# Designing a minibinder against the flagellar export chaperone FliS

Target, FliS: MNRNGYQQYKEQSVYTMTQGEMLLLLFDELLKRLMRAELALNQEDYTAFGEAVTRCRDIVCYLQDCLDPQYAISNELRRMYEFFLYELSRLEAGRKKEIIREIRPLVVQLREAFQEADKMTRY

Starting binder: SMAEELKEAFKKFLENLKAELEKAKEERIKASGGKNPEELAAIMEAEMKRVINTVESIFERIIEIAEREEAEE

Predicted structure:
């Protein structure tokens, strides 16, 4: 709710993307950065790996900051995002590709569920 | 523990999500005018079921991962 960039886009919605469209782009970016992290591990490029994981963490933090505490599900979504942040910390410390392979499908399914729920609740 | 906190949060999430989707269905049917309301309701109920099933699958997997990680510690 206190995200100037996101709130600015929201308040100017006549000329910019909807909140739902912005969230879908953030999920897509998260998936791309997770793929970059895996590729970096395959190449043993630990500098690129660290940068990719940092970007993943930044995106999840931004998703948390977009939560409106007035909606009933926001606290529960925050707990789910905390799980992802915990997994990203384990990924950075352990450099285990298996963590990426476990969480990427969850992010895909979450994006799809959000997209479908957004379509249903646009009224 | 993280796993137990997640279980409690996910139960509340599903209850609230089901309530919001049901409200959205009722509002969409009310707003449809002229359209076959029984067919629209069936379509929306199928979409609601898919969303709920997907969310349940996500939550089950997250809990499995959290429980496994706690057991490894």
């Amino acid at each position: 709710m206190n995200r100037n960039g996101y709130q600015q886009y929201k308040e100017q919605s006549v000329y910019t993307m909807t909140q739902g469209e912005m969230l879908l782009l953030l999920f897509d970016e998260l998936l791309k950065r997770l793929m970059r992290a895996e590729l970096a591990l395959n190449q043993e490029d630990y500098t690129a790996f660290g940068e990719a994981v940092t970007r993943c963490r930044d995106i999840v933090c931004y998703l948390q900051d977009c939560l409106d505490p007035q909606y009933a599900i926001s606290n529960e979504l925050r707990r789910m995002y905390e799980f992802f942040l915990y997994e990203l910390s384990r990924l950075e410390a352990g450099r285990k590709k298996e963590i990426i392979r476990e969480i990427r499908p969850l992010v895909v399914q979450l994006r799809e569920a959000f997209q479908e729920a957004d379509k249903m609740t646009r009224y | 523990s993280m796993a137990e906190e997640l279980k409690e949060a996910f139960k509340k999430f599903l209850e609230n999500l089901k309530a919001e989707l049901e409200k959205a269905k009722e509002e969409r049917i009310k707003a449809s005018g002229g359209k076959n309301p029984e067919e629209l309701a069936a379509i929306m109920e199928a979409e609601m079921k898919r969303v709920i099933n997907t969310v349940e699958s996500i939550f089950e997997r997250i809990i499995e991962i959290a429980e496994r990680e706690e057991a490894e510690e």

Every structure and every effect on binding described here is predicted by computation, not measured.

## The face along the FliS C-terminal helix and its surroundings

Which direction does predicted binding move with T54I?

Upward. On binder helix 2, threonine rests against FliS Q109, while isoleucine also reaches E112 and A113. The larger, nonpolar side chain probably covers the alanine and the carbon stems of its neighbours better. Elsewhere, binder S57 gains a hydrogen bond to FliS Q109, and binder A24 leaves FliS T121. This variant becomes the template, the best design so far, on which the next trial builds.

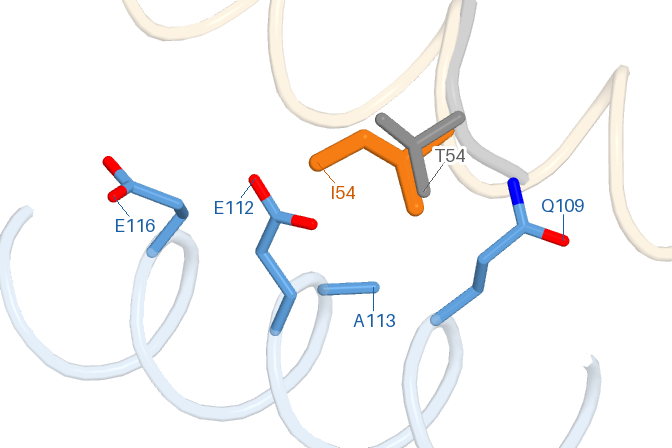
T54I, with the old side chain in gray, the new one in orange, and FliS Q109, E112, A113 and E116 in blue. Throughout, dashed lines are the polar contacts of just the one model drawn; only those that persist from model to model count as bonds in the text.

Does N16H+E47I give FliS a stronger partner than the template?

Yes, a stronger one is predicted. On helix 1, N16 only grazes FliS, whereas H16 sits against target A72 and I73 and hydrogen bonds to E76. On helix 2, E47I removes a negative charge beside FliS E116 and packs against E116, K119 and M120. The new hydrogen bond, the relief of repulsion or the added packing could each help, and this trial cannot separate them. Both edits join the template.

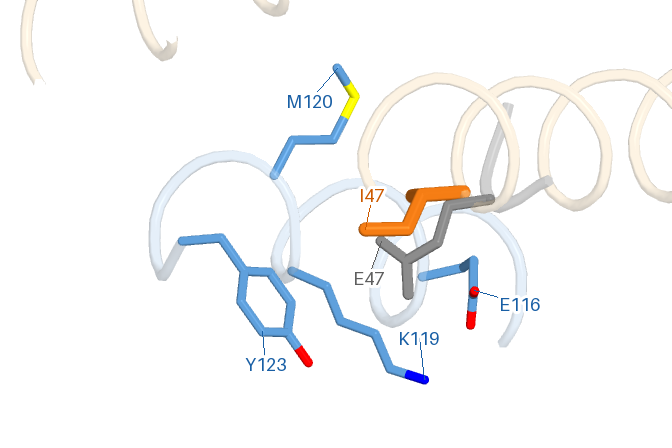
E47I beside FliS E116, K119, M120 and Y123.

Which better describes the F13L+I58L variant: a stronger binder than the template, or a weaker one?

Neither; it is predicted to bind equivalently. L13 on helix 1 touches FliS I73, E76 and L77, just as phenylalanine does. L58 on helix 2 keeps target Q109 and L110 and adds L106. Both sites seem to accept a different hydrophobic shape. Neither edit is kept here.

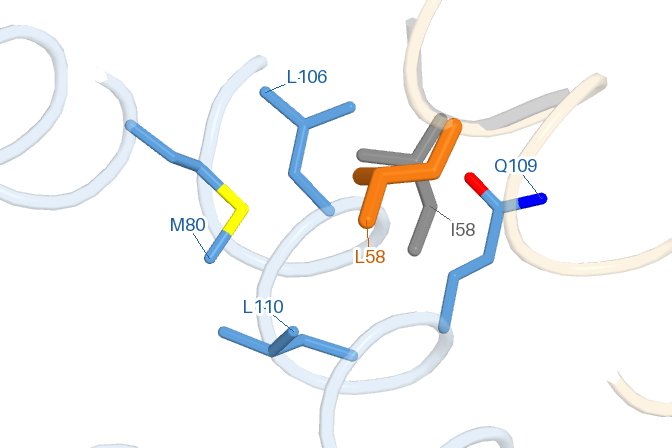
I58L among FliS M80, L106, Q109 and L110.

Is it true that the M48I variant binds FliS more poorly than the template?

No, computed binding is comparable. Flexible methionine and branched isoleucine at this helix 2 position both lie against FliS M120, which suggests that either supplies enough nonpolar surface. The template keeps M48.

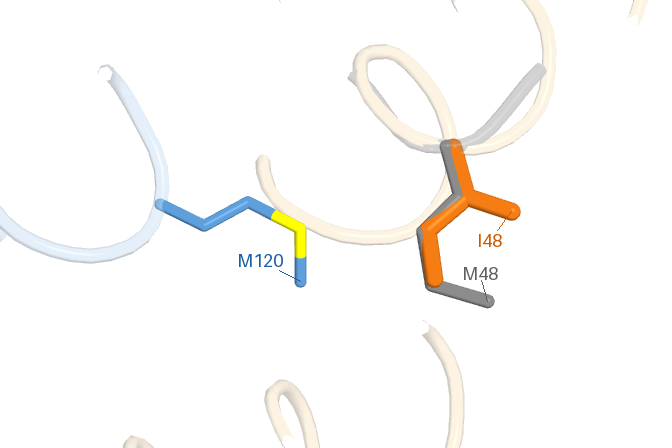
M48I next to FliS M120.

Is the S57N variant worse at binding than the template?

No, the two are predicted to be comparable. Serine on helix 2 hydrogen bonds to FliS Q109, while asparagine only brushes it. That bond apparently contributes little, perhaps because water can satisfy the same groups. S57 stays.

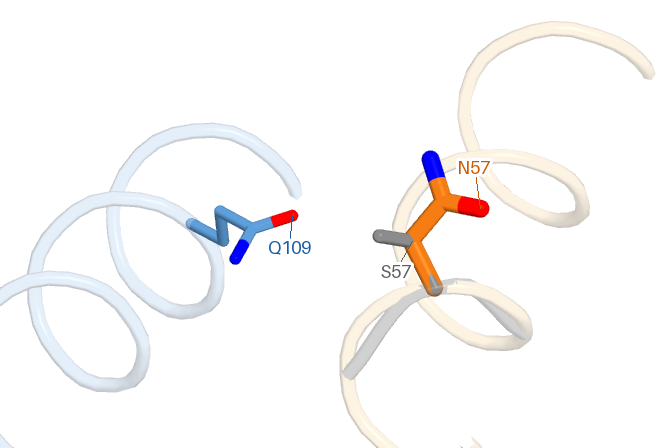
S57N next to FliS Q109.

## The two-helix core and its flanks

Which way does modelled binding move with L6F+I47W+E69L?

Downward. F6 on helix 1 adds FliS R79 to the F83 contact that leucine makes. On helix 2, the bulky W47 keeps target K119 and M120 but loses E116. L69 escapes the like charges of FliS E87 and E102, yet gives up a salt bridge with R90. Binder R61 also loses its bridge to FliS E102. Lost charge pairs or a poorly fitting tryptophan could be responsible, but no single edit can be blamed, and all are dropped.

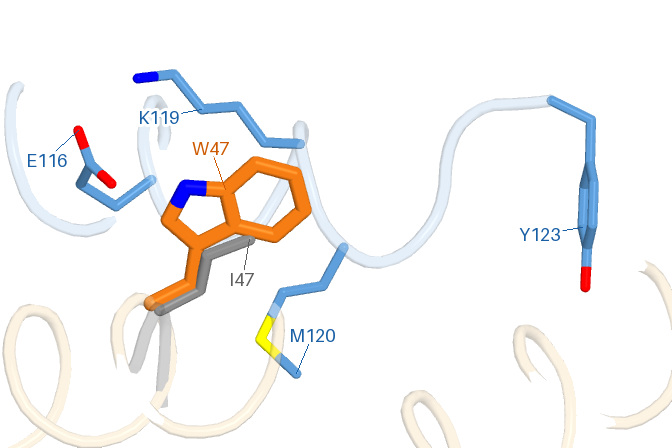
I47W beside FliS E116, K119, M120 and Y123.

Would A9I+F13L+V55M make a stronger partner for FliS than the template?

Yes, according to the prediction. On helix 1, A9 touches only FliS R79, while I9 spans E76 and R79. L13 preserves the phenylalanine's contacts with target I73, E76 and L77. On helix 2, V55 hardly reaches FliS A113, but the longer M55 settles on L110 and A113. Fuller packing at positions 9 and 55 is a plausible cause, though neither is tested alone. All three edits enter the template.

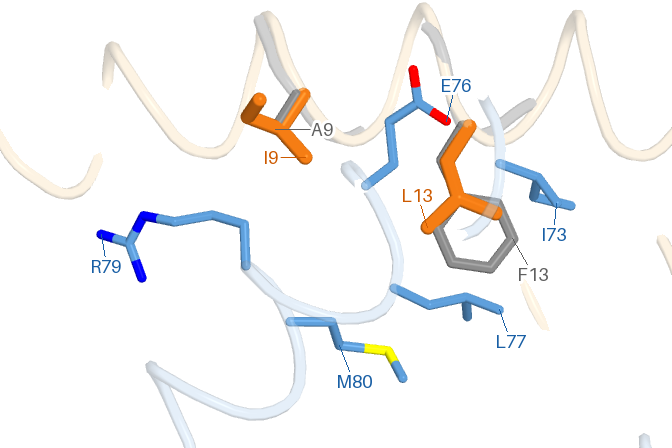
F13L and A9I facing FliS I73, E76, L77, R79 and M80.

Is R28M+V51Y better described as a stronger binder than the template, or a weaker one?

A far weaker one, as modelled. M28 on helix 1 still touches FliS Y123 but cannot make the arginine's hydrogen bond to the backbone of target R122. On helix 2, V51 sits against FliS E116 and A117, and tyrosine extends to I73 and A113 as well. Meanwhile, binder F10 and L13 lose target M80 and L77, respectively. The large ring may prop the surfaces apart, compounding the lost hydrogen bond. The template is unchanged.

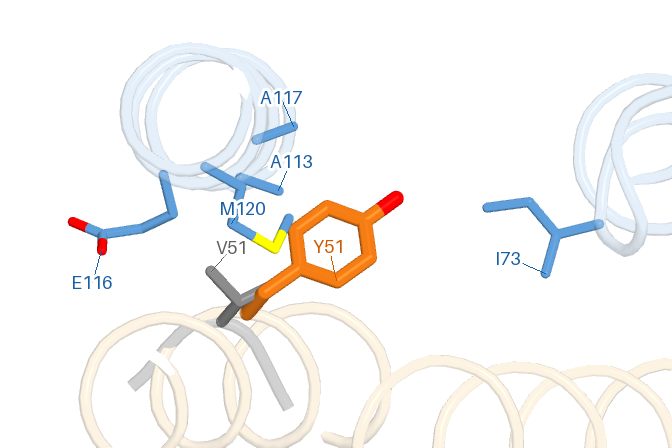
V51Y among FliS I73, A113, E116, A117 and M120.

Does the L13K variant bind more poorly than the template?

Yes, its predicted binding is much poorer. Leucine on helix 1 nestles against FliS I73, E76 and L77, whereas lysine merely skims E76 and R79. Binder I9 also loses target E76, and binder F10 loses target M80. Since both phenylalanine and leucine work here, the site probably needs a hydrophobic side chain and resists burying a charge, even with a glutamate nearby. L13 stays.

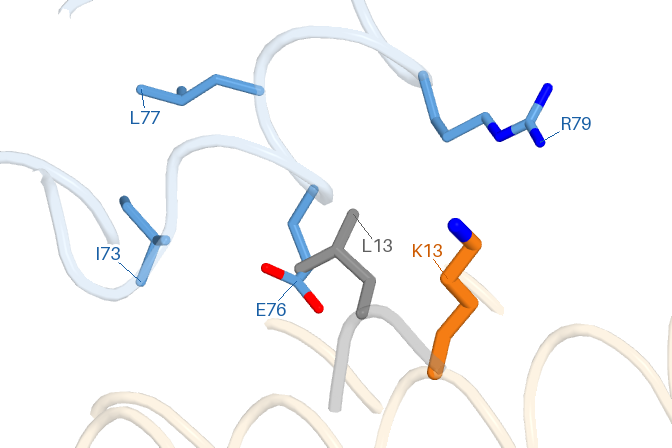
L13K facing FliS I73, E76, L77 and R79.

## Along helix 2 and out to the rim

Is E72S worse for binding than the template's glutamate?

No, the predictions are comparable. Near the end of helix 2, E72 scarcely reaches FliS R90, and serine makes no lasting contact with the target. There seems to be little at stake at this position, and the edit is not kept.

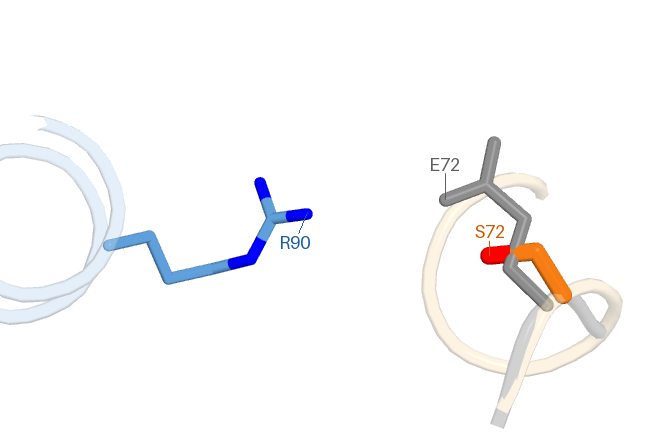
E72S near FliS R90.

Where does predicted binding go with A24I+I62V?

Nowhere; it stays flat. I24 on helix 1 turns the alanine's glancing contact with FliS M120 into packing, and the smaller V62 on helix 2 still meets target F83. Binder E72 gains a salt bridge with FliS R90. These changes may be minor or may offset one another. The template stands.

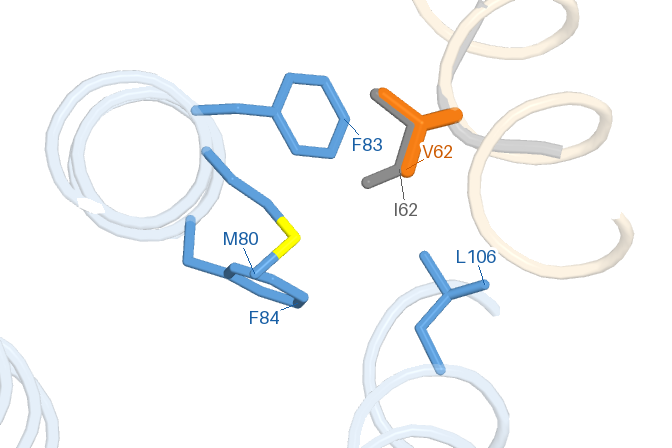
I62V among FliS M80, F83, F84 and L106.

Does V51I offer FliS a stronger partner than the template?

No, an equivalent one is expected. Isoleucine on helix 2 lies against FliS E116 and A117 as valine does, while binder M55 loses target A113. The site appears to have room for one more carbon without rewarding it, and V51 remains.

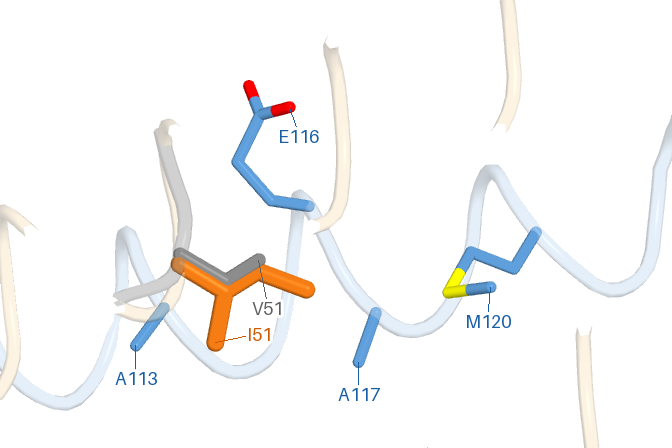
V51I beside FliS A113, E116, A117 and M120.

Compared with the template, is L6F+I65G+R68Y a stronger binder or a weaker one?

A far weaker one in the prediction. The variant cannot be placed reliably on FliS, so its contacts are unknown. In the template, L6 on helix 1 touches target R79. On helix 2, I65 lies against FliS F83 and E102, and binder R68 forms a salt bridge with that same glutamate. Glycine removes a packing side chain and tends to destabilize helices, while tyrosine removes the charge. Either could matter, as could the bulkier F6. All three edits are dropped.

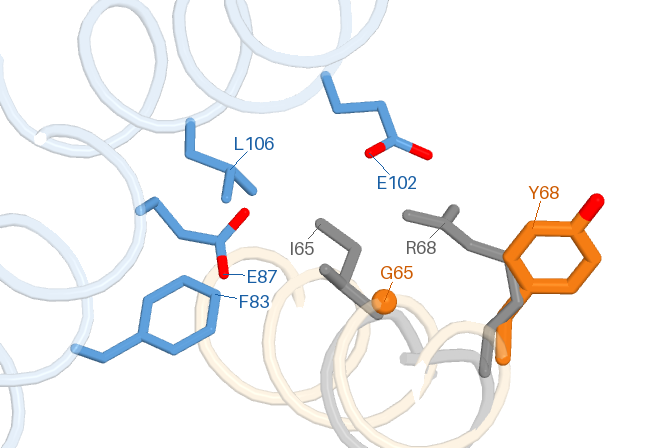
I65G and R68Y, with the variant laid onto the template's pose, near FliS F83, E87, E102 and L106.

## Contacts from the FliS tail back along its helices

Is it the case that R28M alone binds FliS more poorly than the template?

Yes, computed binding is weaker. Arginine on helix 1 hydrogen bonds to the backbone of FliS R122 and leans on Y123, while methionine here finds no stable contact. Further along the helix, binder F10, L13 and H16 lose target M80, L77 and I73, respectively, so R28 may help seat the whole helix. The drop is smaller than with R28M+V51Y, suggesting that the tyrosine does harm of its own in that pair. R28 stays.

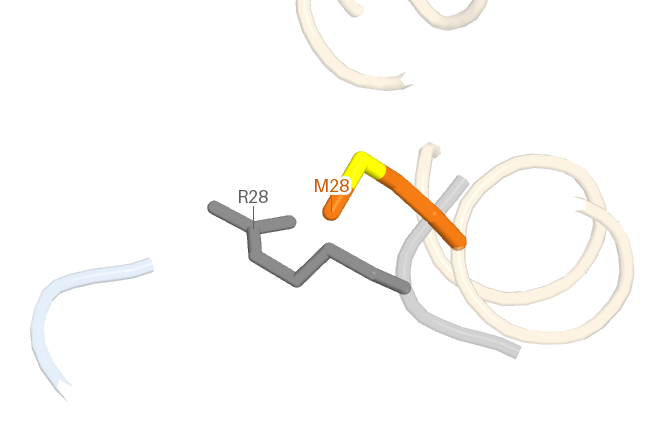
R28M, with the old binder laid onto the new pose and no FliS residue close enough to draw.

Is the A24L+R61F variant worse at binding than the template?

No, they are modelled as comparable. L24 on helix 1 reaches FliS M120 and T121, where alanine only grazes M120. F61 on helix 2 keeps target L106 but forfeits the arginine's salt bridge with E102. Either that bridge is dispensable or new packing makes up for it. Neither edit is carried forward.

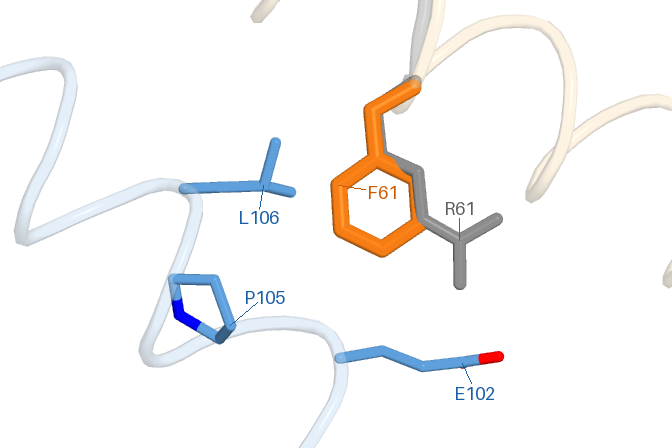
R61F beside FliS E102, P105 and L106.

In which direction does predicted binding move with L6Q+I54S?

Downward. Q6 on helix 1 trades the leucine's packing against FliS R79 for faint contact with R79 and F83. S54 on helix 2 only just reaches target A113, whereas isoleucine covers Q109, E112 and A113. Binder M55 also loses that alanine. The result fits the earlier gain from T54I, though L6Q may share the blame. Both edits are dropped.

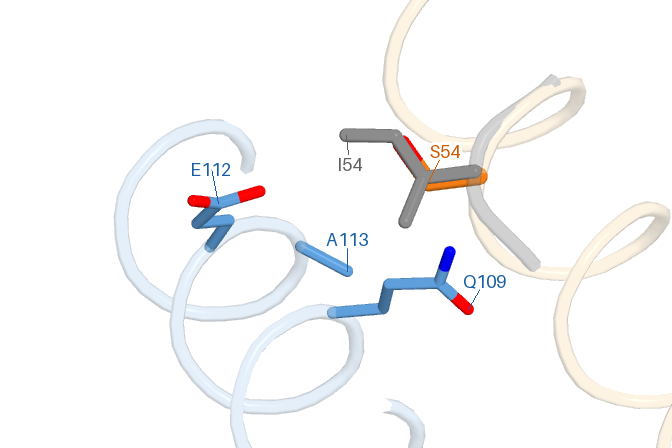
I54S facing FliS Q109, E112 and A113.

## The whole interface

The best design overall carries A9I+F13L+N16H+E47I+T54I+V55M. It is predicted to bind far better than the starting binder, and its interface is modelled with confidence.

Final binder: SMAEELKEIFKKLLEHLKAELEKAKEERIKASGGKNPEELAAIMEAIMKRVINIMESIFERIIEIAEREEAEE

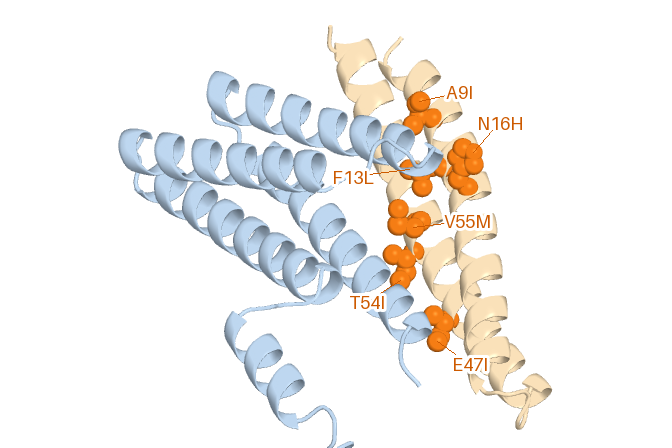
The final complex, with FliS in pale blue, the binder in pale orange and the side chains that differ from the start as orange spheres.

What does FliS want from a binder?

The predictions favor medium-sized hydrophobic side chains along both binder helices. The clearest cases are isoleucine at position 54, over FliS Q109, E112 and A113, and leucine or phenylalanine at position 13, against FliS I73, E76 and L77. Binder I9, I47 and M55 extend this surface, though each arrives with other edits. Position 51 suits a compact valine or isoleucine.

Among the binder's polar contacts, the predictions most clearly favor R28, which holds the backbone of the FliS tail. Binder H16, bonded to target E76, belongs to a favorable pair of edits. Binder I65 and the salt bridges from R68 and E69 seem worth preserving, though they are only tested in combinations.

The predictions argue against lysine at binder position 13 and methionine at 28. On evidence from combined edits, they also disfavor large rings at 6, 47 and 51, serine at 54 and glycine at 65. Extra contact alone does not ensure a gain: variants with larger side chains at position 24 touch more of FliS, yet their predicted binding is unchanged.